# Nanobody substitutions against a Rap1a/Tai family immunity protein

The target was a Rap1a/Tai family immunity protein from Enterobacterales.

Target sequence: MNMKRFLFFVGIFAFSFAVNAKSTNGNDLYDWSKSSDRMLNSRSGDDESFKSGLYMGYVTGAVDIMYVSGMICPPENATSGQMLDVVKLYLENHPERRADGASLIMNAALRSAFPCKK

Starting nanobody, numbered sequentially along the chain: QVQLQESGGGLVQPGGSLRLSCAASGLTVSTVYVGWFRQAPGKEREFVAMIYALGGRTDYADSVKGRFTISRDNGKNTVYLQMDSLKPEDTAVYYCAAWRPGWYGGTLKPTLLSWGQGTQVTVSS

Modelled complex:
């Protein structure tokens, strides 16, 4: 009883940490980026709203850090919607890169679209 | 509120060096953009150098690249402009300024926080 409950409890914690430690990749971002389109057409369930929120949060967070640190130089008045579109277009045009980590995708997409002058 | 105070200007011979300081209060220099600008008599104020937030990426005007170095000391809340190989053309009043970058009204932009009062740099033989 105690030994099996301990191993089961440890297994649940290990599984939970493994799931939480899983790196987001370009396939995840791409799926999330399409969720808004699915919602607009069918107005379906909570999973689509959550995925749309994940996409928006990931992209706007990456943009915030990259902008304040000077890694990207977007034009004046660049919008959050513009950033979401830039990343989505990159993922659409680069299916061969979707297995890369999401942070690498952000770096490639945003630096390509908004390079800083020397 | 937010205040920037320049110091370290003066008279120097061509080929000499000076270090300007921009001491800040009311803001944390690691969280904002801090830039150096200069204005020669009868000319418009021009960009010299900038240091970005967090990681300390820097940008320079072409006319000073390789001669000037901008840096930040977070412990003293101060940004420096090291000016080496000074030329008569570098003669100007030097100003520091700070901007807070971020999302404002759904757009990305830097928002001007303050200008310093300026410090005179004179390079003459």
């Amino acid at each position: 009883m105690n030994m099996k409950r301990f191993l089961f409890f440890v297994g649940i914690f290990a599984f939970s940490f493994a799931v939480n430690a899983k790196s987001t990749n370009g396939n995840d971002l791409y799926d999330w980026s399409k969720s808004s389109d699915r919602m607009l057409n069918s107005r379906s369930g909570d999973d689509e709203s959550f995925k749309s929120g994940l996409y928006m949060g990931y992209v706007t967070g990456a943009v915030d850090i990259m902008y304040v640190s000077g890694m990207i130089c977007p034009p004046e008045n660049a919008t959050s919607g513009q950033m979401l579109d830039v990343v989505k277009l990159y993922l659409e045009n680069h299916p061969e890169r979707r297995a890369d980590g999401a942070s690498l995708i952000m770096n490639a997409a945003l630096r390509s679209a908004f390079p800083c002058k020397k | 509120q937010v205040q920037l105070q320049e110091s370290g200007g003066g008279l120097v011979q061509p080929g000499g060096s000076l270090r300007l300081s921009c001491a800040a209060s009311g803001l944390t220099v690691s969280t904002v953009y801090v830039g150096w600008f200069r204005q020669a008599p009868g000319k418009e104020r021009e960009f010299v150098a900038m240091i970005y937030a967090l990681g300390g990426r820097t940008d320079y005007a072409d006319s000073v690249k390789g001669r000037f170095t901008i840096s930040r000391d977070n412990g003293k809340n101060t940004v420096y402009l090291q000016m080496d190989s000074l030329k008569p053309e570098d003669t100007a009043v030097y100003y520091c300024a700070a901007w807070r970058p971020g999302w404002y009204g759904g757009t990305l932009k830097p928002t001007l926080l303050s200008w310093g009062q300026g410090t005179q740099v004179t390079v003459s033989s």

All structures and binding outcomes here were computed, and none was measured.

## The CDR loops around target residues 63 to 80

Round 1 changed the binder from Y to S at position 52 in CDR2 and P to T at position 101 in CDR3. Y52 had rested against target S69 and G70, and P101 against target Y67 and V68. Predicted binding heavily favored the starting design, which remained the incumbent. The variant could not be placed reliably, perhaps because both tyrosine packing and proline rigidity were gone.

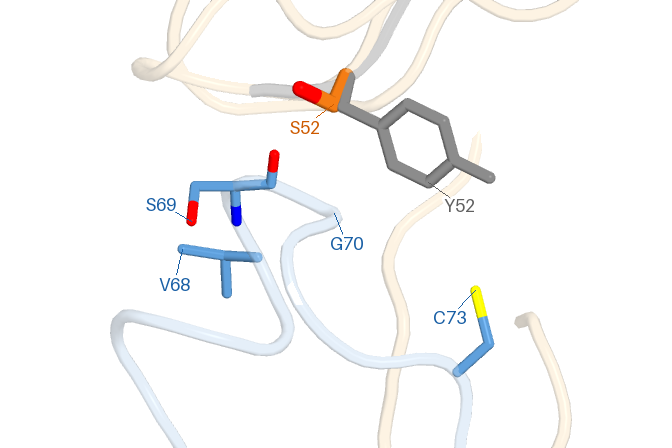
Y to S at position 52, overlaid on the incumbent's pose near target S69 and G70, with the old side chain gray, the new orange and target residues blue. Dashes in these pictures mark polar contacts in a single prediction; the discussion ignores those that don't recur across predictions.

Round 2 made Y to F at position 33 in CDR1 and L to G at position 108 in CDR3. Y33 had hydrogen-bonded to the target's Y67 backbone, while L108 lay against target V63 and Y67 and paired backbones with A78. The modeled interface became weaker. F33 touched target Y67 and V68, but G108 only grazed the surface, and binder G106 lost its bond to target S80. A new salt bridge from binder K109 to target E76 apparently could not compensate.

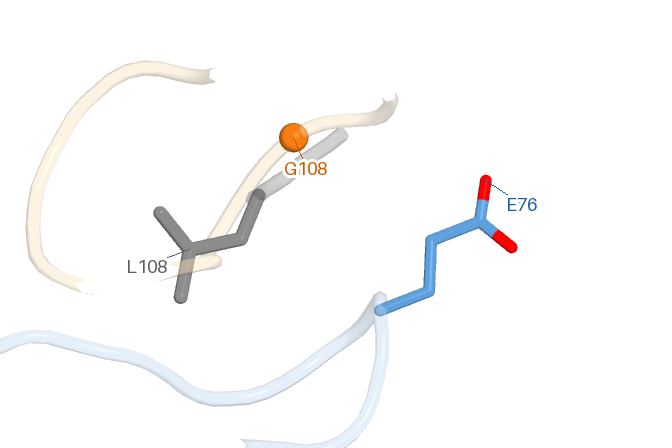
L to G at position 108 near target E76, with the old binder overlaid on the new pose.

Round 3 combined R to N at position 57 in CDR2 with L to F at position 108. R57 had bonded to the target's G70 backbone and touched its C116; L108 had covered target V63 and Y67. In the model, the complex was destabilized. N57 bonded to the backbones of target S69 and G70. F108 reached target P74 and M83, but CDR3's backbone bonds to target A78 and S80 disappeared, suggesting that the ring displaced the loop.

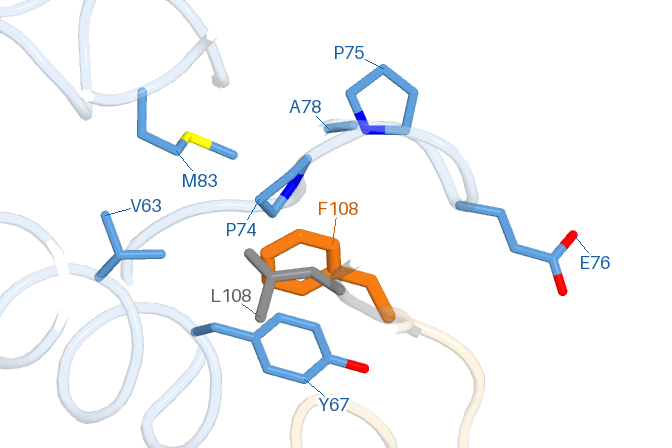
L to F at position 108 among target V63, Y67, P74, A78 and M83.

Round 4 altered CDR3 with T to N at position 107 and K to Y at position 109. T107 had leaned on target N77, and K109 had brushed target Y67. Against the incumbent, the predicted outcome was a large loss. No dependable pose emerged, and the modest original contacts did not explain why.

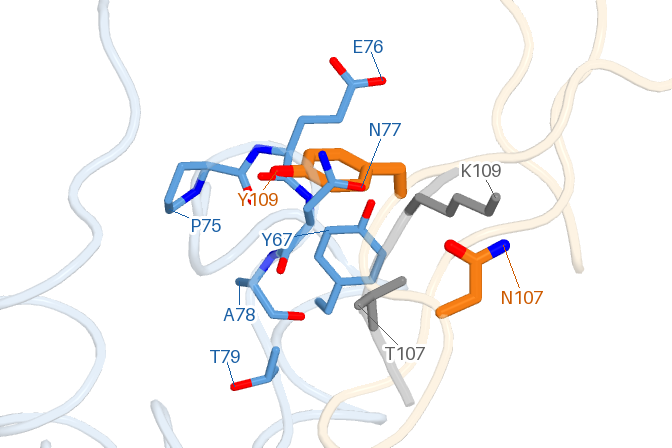
T to N at position 107 and K to Y at position 109, overlaid on the incumbent's pose near target Y67 and N77.

Round 5 paired Y to F at position 52, which had contacted target S69 and G70, with L to E at position 108, which had contacted target V63 and Y67. Computed engagement of the target fell sharply, leaving no trustworthy pose. Burying a carboxylate on that hydrophobic patch was probably costly, though the missing tyrosine hydroxyl may also have mattered.

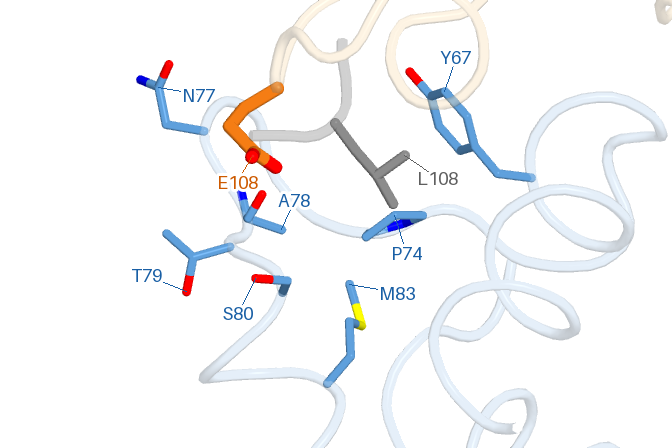
L to E at position 108, overlaid on the incumbent's pose near target Y67, P74 and M83.

Round 6 made Y to F at position 33 and K to R at position 109. Y33 had bonded to the backbone of target Y67, a residue K109 scarcely reached. The nanobody was predicted to bind neither more tightly nor more weakly, so the incumbent stayed. F33 packed against target Y67 and V68, and R109 remained peripheral. The hydroxyl thus seemed dispensable, which pointed to the glycine as the likelier problem in round 2.

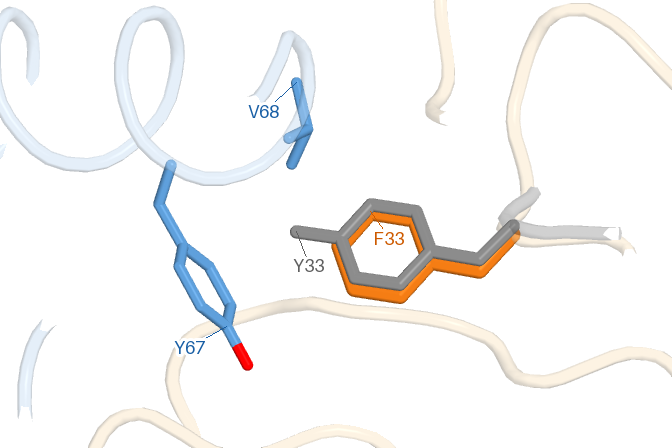
Y to F at position 33 beside target Y67 and V68.

## CDR3 along target residues 77 to 80

Round 7 introduced G to N at position 106 and T to I at position 107. G106 had paired backbones with target S80, and T107 had touched target N77. The predicted advantage went to the variant, which became the incumbent. Both contacts persisted, so they offered no clear explanation. Isoleucine may have packed better, or replacing glycine may have stiffened the loop.

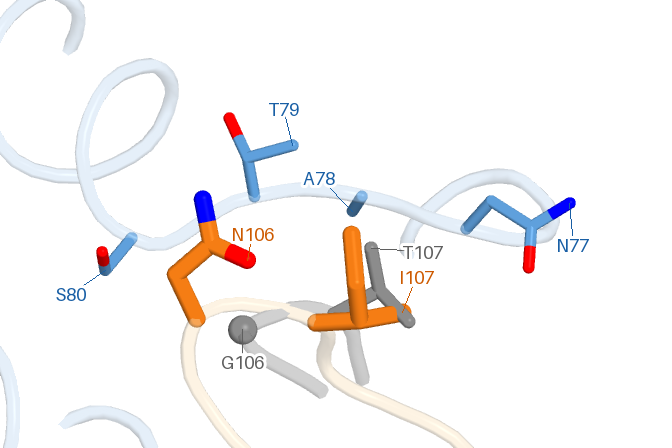
G to N at position 106 and T to I at position 107 along target N77 through S80.

## CDR2 and CDR3 around target Y67 and V68

Round 8 made R to H at position 57 and G to D at position 102 in CDR3. R57 had bonded to the target's G70 backbone, and G102 had skimmed target D64 and Y67. The predicted interface became much weaker, with no reliable placement. Aspartate could have been repelled by target D64, and histidine may have fallen short of arginine's reach.

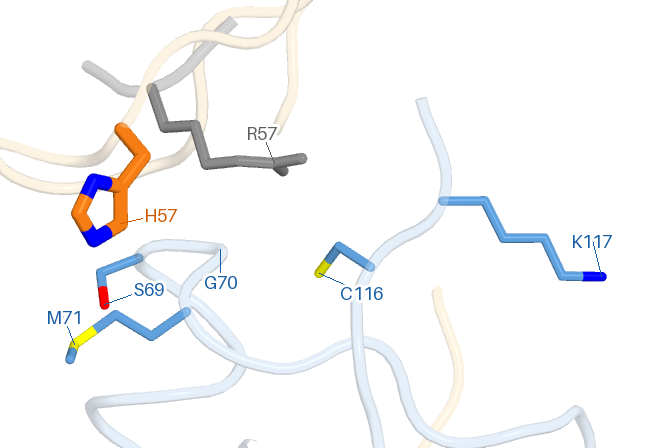
R to H at position 57 near target S69, G70 and C116.

Round 9 tried G to Y at position 102, close to target D64 and Y67, with L to A at position 108, where leucine lay against target V63, Y67 and P74. The modeled complex was greatly destabilized, and its geometry was uncertain. Plausibly the pair added bulk where there was little room and removed it where packing was needed.

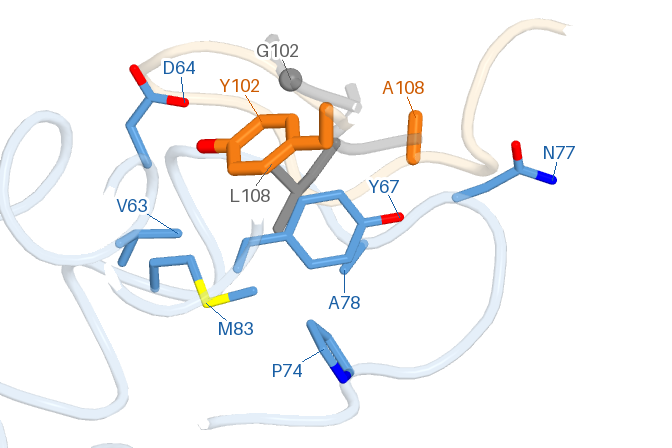
G to Y at position 102 and L to A at position 108, overlaid on the incumbent's pose near target V63, D64 and Y67.

Round 10 combined Y to F at position 52, which sat on target S69 and G70, with G to T at position 102, which grazed target D64 and Y67. The computed result was a heavy loss against the incumbent, without a credible pose. Both positions had figured in earlier losses, always with a partner, so the cause remained unresolved.

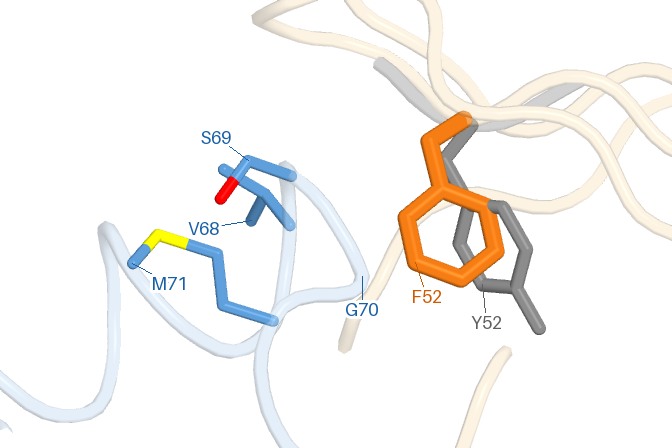
Y to F at position 52, overlaid on the incumbent's pose near target V68 through M71.

Round 11 changed CDR2 with A to E at position 53 and L to K at position 54. Both old residues had touched target V68, and A53 had also paired backbones with it. Predicted engagement suffered badly, and no convincing arrangement emerged. Two long, charged side chains probably suited that valine poorly.

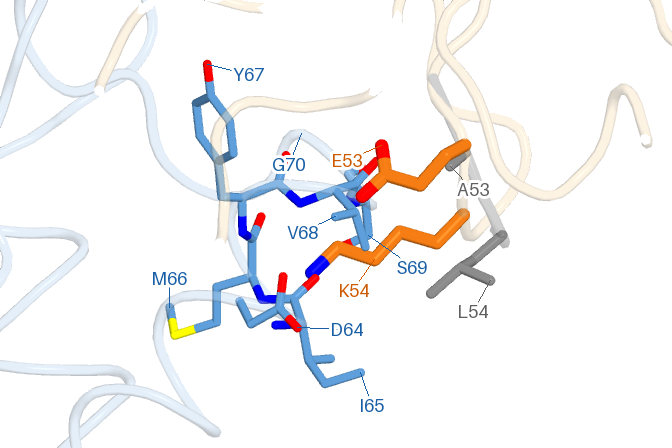
A to E at position 53 and L to K at position 54, overlaid on the incumbent's pose around target V68.

## CDR3 from position 101 to 110

Round 12 made I to M at position 107, which touched target N77, and L to F at position 108, which covered target V63, Y67 and P74. The nanobody became a far weaker binder in the prediction. M107 left target N77, F108 spread onto target M83 but lacked the backbone bond to A78, and binder W103 lost its hold on target T60. As in round 3, broader aromatic contact seemed to come at the expense of the loop's seating.

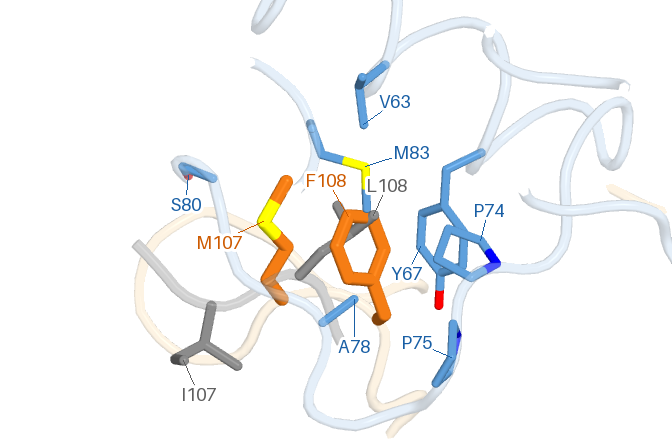
I to M at position 107 and L to F at position 108 near target Y67, P74, A78 and M83.

Round 13 introduced P to K at position 101 and G to A at position 102. P101 had rested on target Y67 and V68, with G102 lightly touching target D64 and Y67. The incumbent had a large predicted advantage, and the variant's pose was unreliable. Every replacement of G102 had accompanied such a result, suggesting a need for glycine's small size or backbone freedom, although none was tested alone.

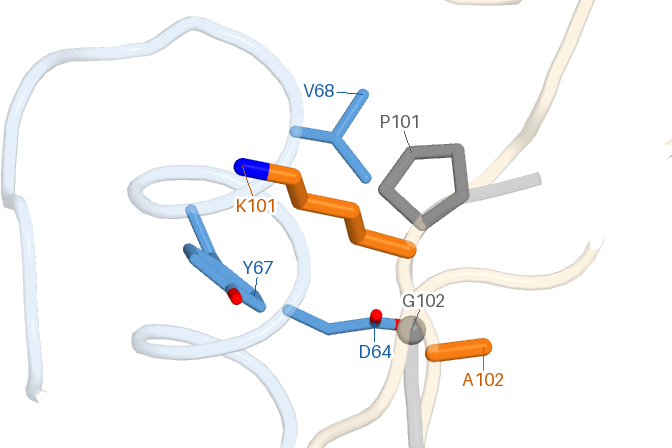
P to K at position 101 and G to A at position 102 beside target D64, Y67 and V68.

Round 14 made L to I at position 108 and P to R at position 110. L108 had packed against target V63, Y67 and P74, whereas P110 hardly met Y67. The computed interface became stronger, and this variant became the incumbent. I108 kept leucine's packing and its backbone bond to target A78, and now packed against A78 too. The backbone of R110 hydrogen-bonded to target Y67. Either the snugger aliphatic fit or the added bond could have accounted for the gain.

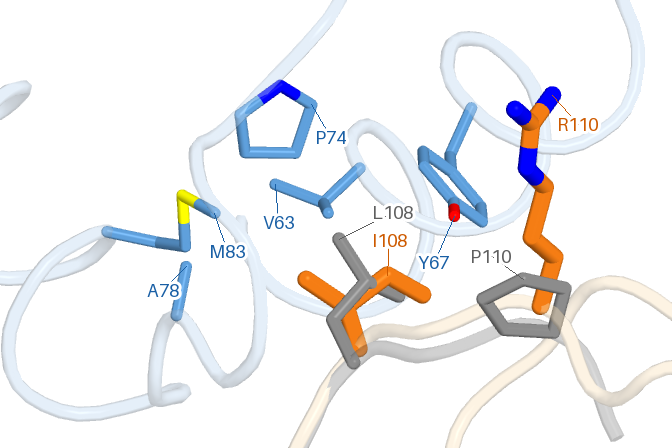
L to I at position 108 and P to R at position 110 near target V63, Y67, P74 and A78.

Round 15 restored two starting residues, with N to G at position 106 and I to T at position 107. N106 had paired backbones with target S80, and I107 now touched target N77 and T79. The modeled complex was destabilized, so the incumbent stayed. G106 kept the backbone bond, but T107 no longer reached target T79. This suggested a packing role for isoleucine without excluding a contribution from asparagine.

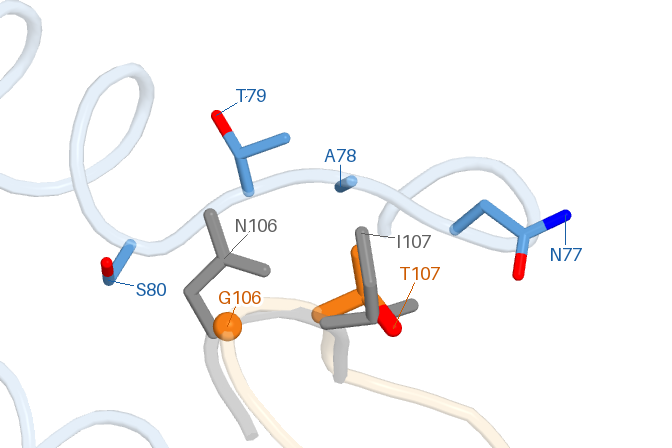
N to G at position 106 and I to T at position 107 along target N77 through S80.

## The whole interface

The best design came from round 14 and carried N106, I107, I108 and R110. It was predicted to bind far better than the start, with moderate confidence in the modeled interface.

Final sequence: QVQLQESGGGLVQPGGSLRLSCAASGLTVSTVYVGWFRQAPGKEREFVAMIYALGGRTDYADSVKGRFTISRDNGKNTVYLQMDSLKPEDTAVYYCAAWRPGWYGNIIKRTLLSWGQGTQVTVSS

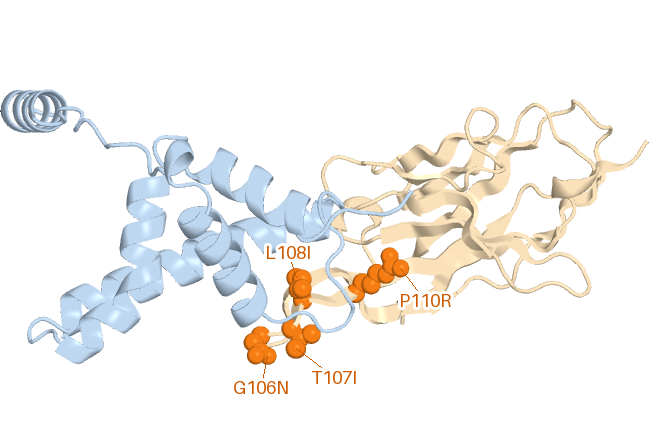
The final complex, with the target pale blue, the binder pale orange and side chains that differ from the start as orange spheres.

The predictions favored a CDR3 that paired backbones with target S80 and A78 through binder positions 106 and 108. Position 108 suited a medium-sized aliphatic side chain against target V63, Y67 and P74. Isoleucine there did best together with R110, and N106 with I107 was likewise favored as a pair. Binder W103, never substituted, spread its ring across target T60, V63, D64, T79 and S80.

Around target Y67 to G70, the favored binder kept an aromatic residue at 33, tyrosine at 52, nonpolar residues at 53 and 54, arginine at 57, and P101 followed by G102. Substitutions always came in pairs, so these individual preferences remained inferences. With that limit, the predictions argued against charging positions 53 and 54 together, replacing Y52 or G102, or putting a tiny, acidic or aromatic residue at 108.